Q: How does a nanobody grip a surface where greasy leucines sit among charged lysine, arginine and glutamate side chains? The target is the mitochondrial NADH-ubiquinone oxidoreductase 24 kDa subunit homolog C11E3.12 of Schizosaccharomyces pombe.

Target sequence: MKPIRFFKPENLQLAKAILARYPLRFQSAALVPLLDLAQRQHGTWIPPTAMYEIASLAGVSIDYVHSLILAYPNDFFWRPKKPRVRICNSWMCQQAAEEQGNSNWDSQCRSVATKYGFDVENTGCLGNCFQGPAMWINDKIYGVNTKEKLVDIMEALTQKKN

Starting nanobody: EVQLVESGGGLVQPGGSLRLSCAASGFTFSDYAMGWFRQAPGQEREFVALITWSGGSWNYEDSAKGRFTISRDNAKNTVYLQMNSLKPEDTGVYFCAASYGLWMDSRGYAHWGQGTQVTVSS

In silico complex, binder last:
Amino acid sequence: MKPIRFFKPENLQLAKAILARYPLRFQSAALVPLLDLAQRQHGTWIPPTAMYEIASLAGVSIDYVHSLILAYPNDFFWRPKKPRVRICNSWMCQQAAEEQGNSNWDSQCRSVATKYGFDVENTGCLGNCFQGPAMWINDKIYGVNTKEKLVDIMEALTQKKN
Amino acid sequence: EVQLVESGGGLVQPGGSLRLSCAASGFTFSDYAMGWFRQAPGQEREFVALITWSGGSWNYEDSAKGRFTISRDNAKNTVYLQMNSLKPEDTGVYFCAASYGLWMDSRGYAHWGQGTQVTVSS
Repeated sequence: MKPIRFFKPENLQLAKAILARYPLRFQSAALVPLLDLAQRQHGTWIPPTAMYEIASLAGVSIDYVHSLILAYPNDFFWRPKKPRVRICNSWMCQQAAEEQGNSNWDSQCRSVATKYGFDVENTGCLGNCFQGPAMWINDKIYGVNTKEKLVDIMEALTQKKN
Repeated sequence: EVQLVESGGGLVQPGGSLRLSCAASGFTFSDYAMGWFRQAPGQEREFVALITWSGGSWNYEDSAKGRFTISRDNAKNTVYLQMNSLKPEDTGVYFCAASYGLWMDSRGYAHWGQGTQVTVSS
């Protein structure tokens, strides 16, 4: 039975080279590098197809691979990260929004972000309040001072992927 | 059709040598790790040796170390088992097998040959 293929040809060769550097009785020692390679190929997380191919190549059970991913929850992720916005609700950011005529800025941002499918949460100062209002969209901090700019950012983040 | 065909078995005296060959067809040989297993009457198949996809690494069960040598020639789609210093305990049917990965358990092997008999007896 052929395993489900995940690795691109170049990365499959790297995976086999990684495995060859470890004693064949101790192939489990290669799993951390293999998981890292798989996550880097896929982007931000490790899909089930990668877990199955790694298990097959290394001669270990799929349960063992899954348990290893769970043992390193800060390094390996087995689900795609849900896109999210963290809106700074510090007093400085609220004042900055008021000075720019954006009453109820938090509410406006929530409406826009939710419409584009982002999870929305509040946060304290992000260290960028002087360029406020500030928000964290996924992994980047933005100074967003108009609804139109937020819509532009959200469209760029969602339409270019489509 | 995937095929693995073993050859080189026979009757040999204790201390003698045999070279087993396994010719593979019907799949991309270099994509697979190759193993040898043996089965004595009334016993389960036992792991003997494993060689990696390129042939750069190998492993043996404990009693085979120092006596057996696994090798492969990917240009000829063939894996070999050189068996030296044979003992009566080595008697059994020897199977060639192919696996996508580095399995030392027969359950990890997808393709099997029909086997070749090795008998070590005075």

A: It has to cover the nonpolar patches while leaving the charges water or a partner. The structures here are computed rather than measured, as is every verdict on whether a mutation strengthens, weakens or maintains binding. Numbering runs sequentially along each chain, without an antibody scheme. Each mutant is compared with the template, the best design so far.

Q: What happens with Y100R and W103N, both in CDR3?

A: This mutant is far less likely to bind, by the model. In the template, Tyr100 rests on the target's Pro3 and Leu57 and hydrogen-bonds to Glu53, while Trp103 covers target Ser56, Gly59 and Val60. The mutant has no reliable placement, plausibly because two polar side chains cannot replace that aromatic surface.

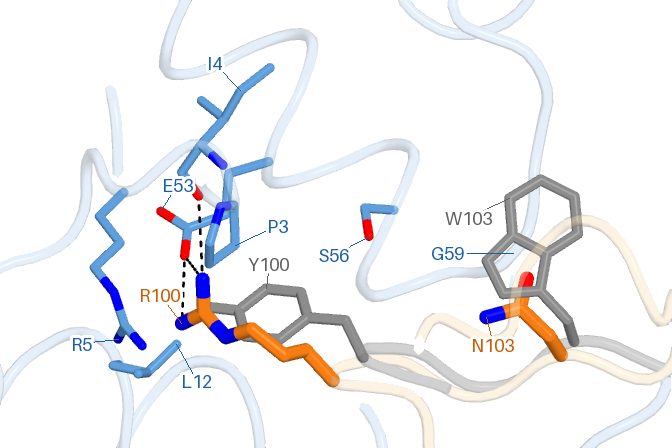
Y100R and W103N near target Pro3, Glu53, Ser56 and Gly59, with old side chains gray, new ones orange and target residues blue. In every panel, a dashed line is a polar contact in that particular model; the text goes by what most predictions agree on, which may be fewer bonds.

Q: And S57I with W58N, in CDR2?

A: The pair is expected to hurt badly. Ser57 and Trp58 only graze the target's Leu24, with Ser57 also near Ala20, yet the mutant finds no convincing pose. Branched isoleucine might crowd the loop, but such faint contacts don't explain the loss.

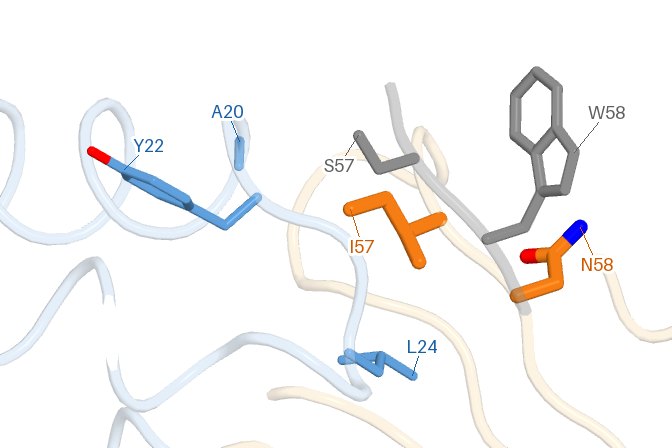
S57I and W58N beside target Ala20, Tyr22 and Leu24.

Q: What about W58T, with H111Y in CDR3?

A: These are expected to help, and the mutant becomes the template. Thr58 brushes target Leu24 as lightly as tryptophan does, and neither residue at 111 keeps steady contact with the target. The contacts reveal neither the reason nor which mutation matters.

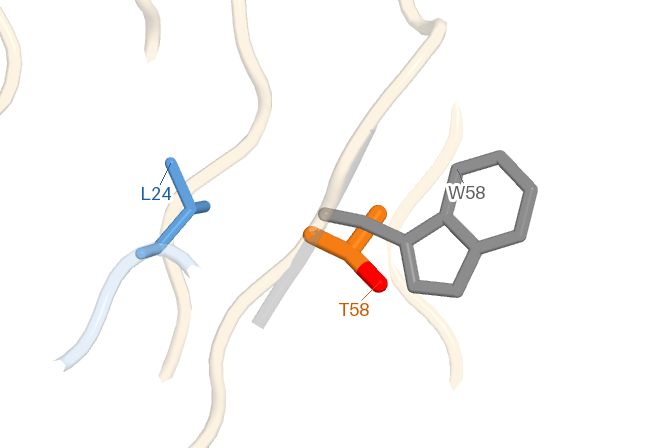
W58T beside target Leu24.

Q: How do W53Q in CDR2 and Y100N fare?

A: By the model, binding becomes much less likely. Trp53 lies against the target's Lys16, Leu19 and Leu57, and Tyr100 against Pro3, Glu53 and Leu57. With both rings replaced by small amides, the pose is uncertain. Amides can hydrogen-bond, but they probably cover these leucines poorly.

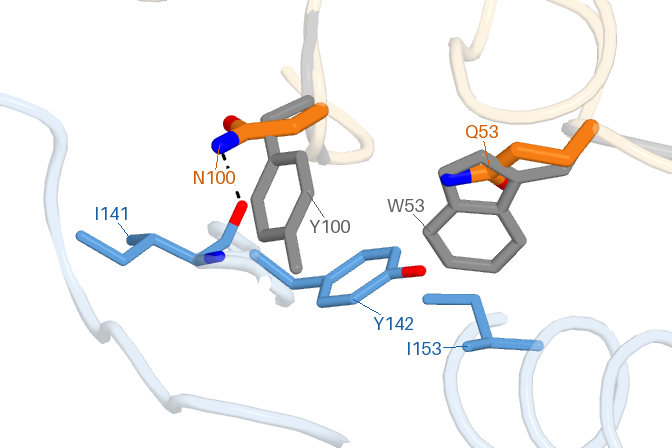
Y100N and W53Q with target Ile141, Tyr142 and Ile153, the template overlaid on the mutant's pose.

Q: What does N59L, in CDR2, do alone?

A: It is expected to make little difference, so the template keeps Asn59. Asparagine touches target Leu24 and Arg25 and hydrogen-bonds to the arginine; leucine keeps the packing without the bond. Elsewhere, binder Ala110 gains contact with target Met1, while binder Leu50 leaves Leu24. The gains and losses may cancel.

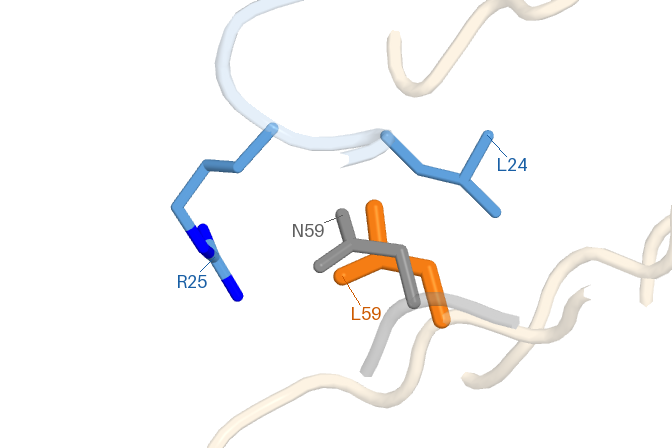
N59L next to target Leu24 and Arg25.

Q: And S57H?

A: This single mutation makes the nanobody far less likely to bind, by the model. In the current template Ser57 sits against target Leu24, and with histidine no dependable pose emerges. Together with the earlier isoleucine mutant, this suggests there is room only for a small side chain.

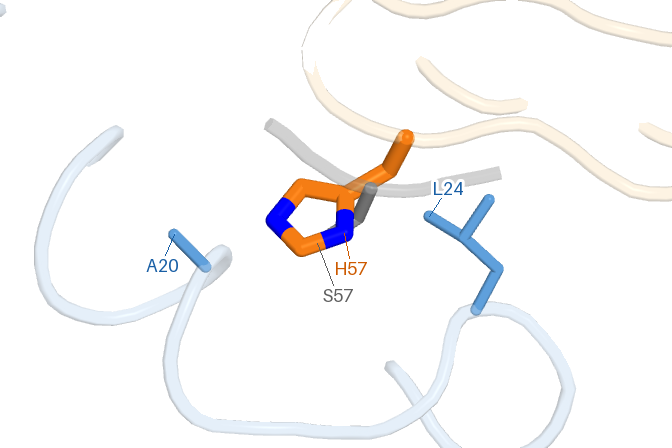
S57H with target Ala20 and Leu24.

Q: What comes of L102F and Y111H, in CDR3?

A: They are expected to hurt greatly. Leu102 nestles against target Gln27 and makes a backbone-to-backbone hydrogen bond with Leu57, whereas the mutant cannot be placed with confidence. A bulkier ring might push those backbones apart. The starting design docks with His111, which casts suspicion on Phe102, though this pair doesn't isolate it.

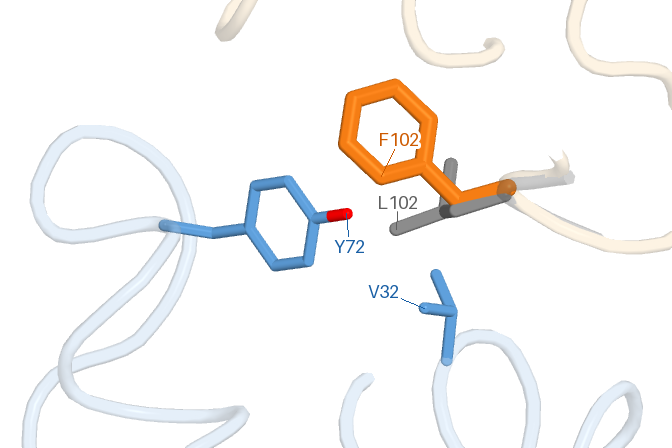
L102F with target Val32 and Tyr72, the template overlaid on the mutant's pose.

Q: How about D31Q in CDR1, with N59F?

A: The mutant is much less likely to bind, by the model. Asp31 only skims target Lys16, while Asn59 engages Leu24 and Arg25; after the change, the pose is unresolved. Leucine at 59 gives up the Arg25 hydrogen bond at no evident cost, so the likelier trouble is phenylalanine's bulk or the loss of a negative charge near Lys16.

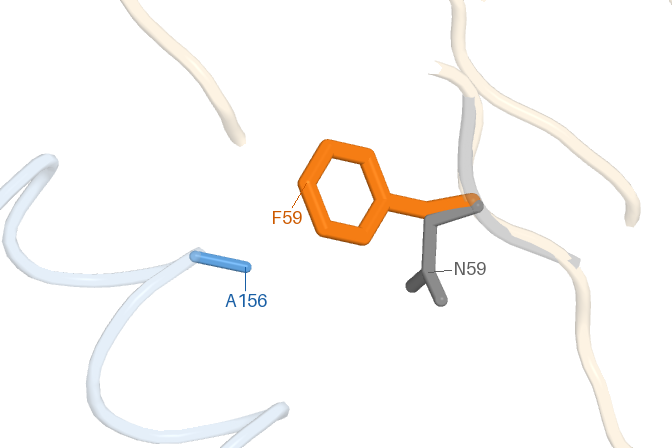
N59F with target Ala156, the template superposed on the mutant's pose.

Q: What of Y100W and A110N, both in CDR3?

A: By the model, this mutant is more likely to bind, and both mutations carry forward. Trp100 keeps tyrosine's contacts with target Pro3 and Leu57, still hydrogen-bonds to Glu53, and also reaches Arg5 and Leu12. Its indole offers a broader face while retaining a donor. Where Ala110 hardly meets target Met1, Asn110 hydrogen-bonds to its backbone. In addition, binder Tyr32 settles on Pro3, and the backbone of Asp31 bonds to target Lys16. Either mutation, or both, could supply the gain.

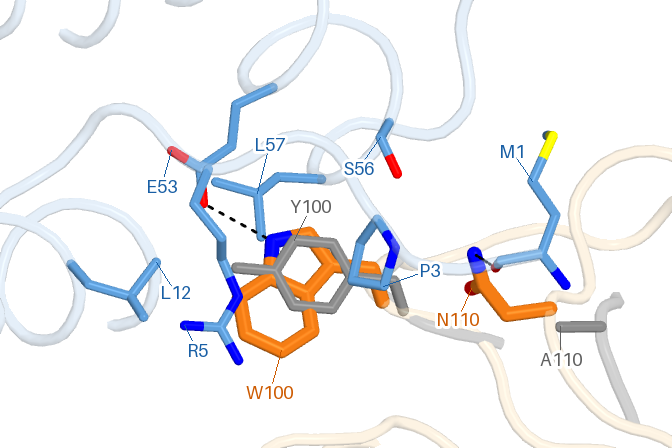
Y100W and A110N among target Met1, Pro3, Arg5, Leu12, Glu53 and Leu57.

Q: And D31W, with M104V in CDR3?

A: That combination is expected to hurt severely. In the template, Asp31 bonds to target Lys16 and Met104 lies across Leu24 and Arg25, but the mutant has no trustworthy pose. Valine may be too short for that patch, or tryptophan may disturb CDR1.

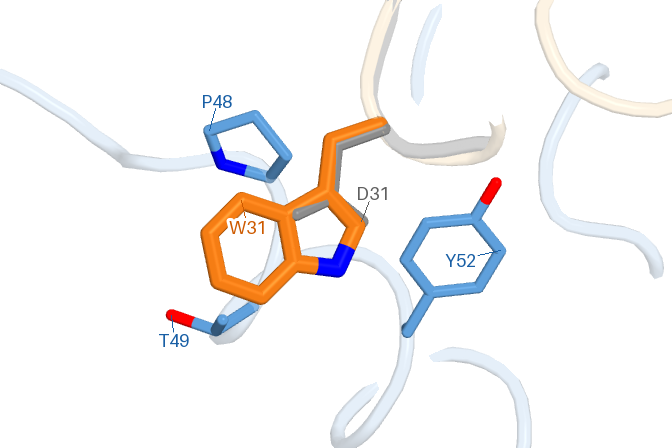
D31W with target Pro48, Thr49 and Tyr52, the template overlaid on the mutant's pose.

Q: What happens with D31Y and N110R?

A: Binding is far less likely, by the model. These mutations replace the residues that hydrogen-bond to target Lys16 and Met1, and no clear docking remains. Removing an acid and adding a base also makes the binder more positive, which may suit a site bearing Lys2, Arg5 and Lys16 poorly.

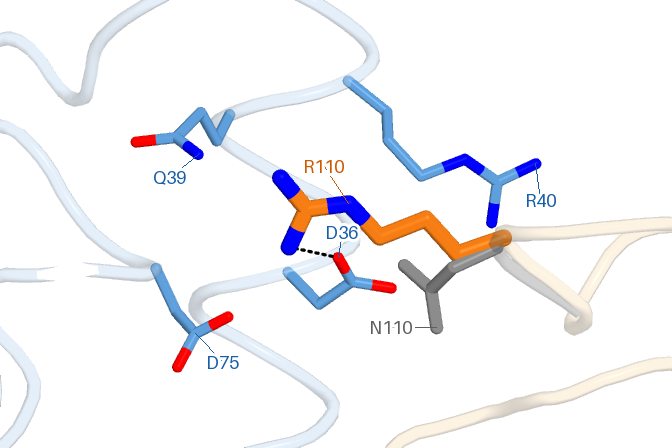
N110R with target Asp36, Gln39, Arg40 and Asp75, the template superposed on the mutant's pose.

Q: How do T58M and M104F fare?

A: They are expected to help, and this mutant takes over as template. Phe104 meets the same target residues as methionine, Leu24 and Arg25, and its flat ring may fit the leucine and the arginine's carbon chain more snugly. Met58, like threonine, only grazes Leu24. The contact partners are unchanged, so the credit can't be assigned.

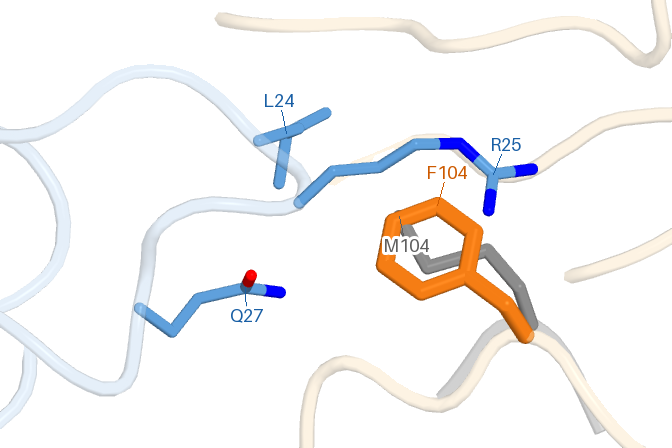
M104F beside target Leu24, Arg25 and Gln27.

Q: What about Y32L in CDR1, with M58A?

A: This mutant is less likely to bind, by the model. Tyr32 rests on target Pro3, a common pairing of aromatic ring and proline, while Leu32 makes no lasting contact. Ala58 stays marginal. The binder also loses Asp31's bond to Lys16, Trp53's contact with Leu19 and Ser57's with Leu24. A new bond from Tyr111 to the target's Met1 backbone apparently doesn't compensate.

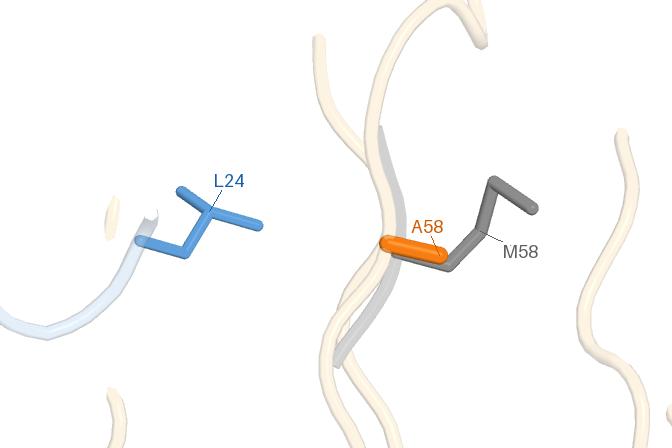
M58A near target Leu24.

Q: And F104W with N110I?

A: The pair is expected to hurt a great deal. Trp104 still covers target Leu24 and Arg25, but Ile110 loses the hydrogen bonds to Met1 and merely brushes it and Pro3. Binder Leu102 also slips off Leu24, and Trp103 off Ser56 and Val60. The larger ring may displace its neighbors, or CDR3 may shift without its tether to Met1.

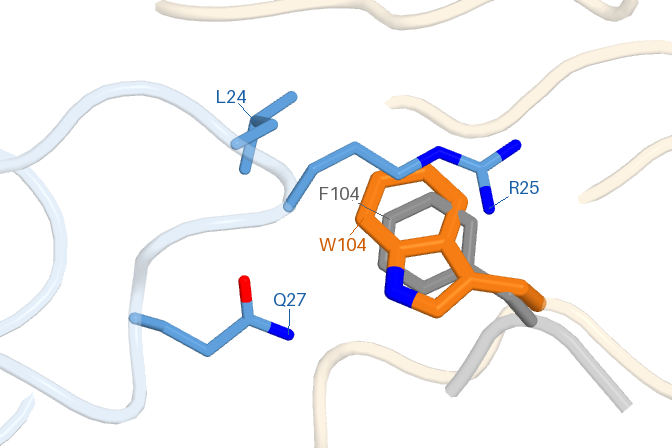
F104W beside target Leu24, Arg25 and Gln27.

Q: Which design comes out best overall?

A: The one carrying W58M, Y100W, M104F, A110N and H111Y relative to the start. By the model, it is far more likely to bind than the starting nanobody, and its interface is predicted with confidence.

Its sequence: EVQLVESGGGLVQPGGSLRLSCAASGFTFSDYAMGWFRQAPGQEREFVALITWSGGSMNYEDSAKGRFTISRDNAKNTVYLQMNSLKPEDTGVYFCAASWGLWFDSRGYNYWGQGTQVTVSS

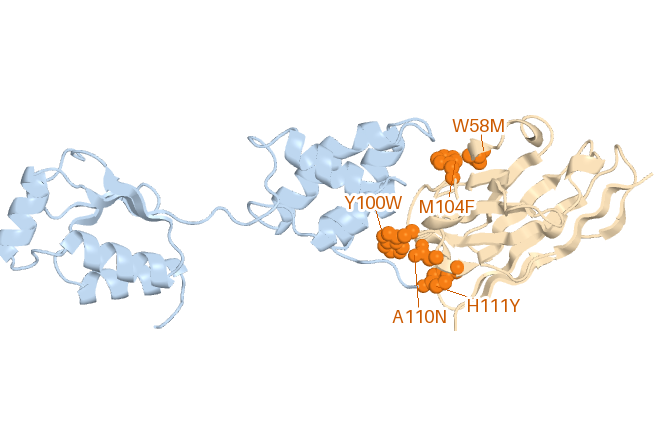
The whole complex, with the target pale blue, the binder pale orange and side chains that differ from the start as orange spheres.

Q: So what does this target want from a binder?

A: The predictions favor nonpolar cover, mostly aromatic, edged with hydrogen bonds. In CDR3, Trp100 spans the target's Pro3, Leu12 and Leu57 while bonding to Glu53, Leu102 pairs with the Leu57 backbone, Trp103 covers Ser56, Gly59 and Val60, and Phe104 lies on Leu24 and Arg25. From the other loops, Tyr32 meets target Pro3, and Trp53 meets Lys16 and Leu19. Small polar residues are favored around them: Asp31, Ser57 and Asn110. Binder position 59 accepts asparagine or leucine, and 58 makes little contact.

The predictions disfavor bulk at 57 and, on the evidence of paired mutations only, polar replacements for the rings at 53, 100 and 103, leucine at 32, phenylalanine at 59 or 102, valine or tryptophan at 104, and larger residues in place of Asp31 or Asn110.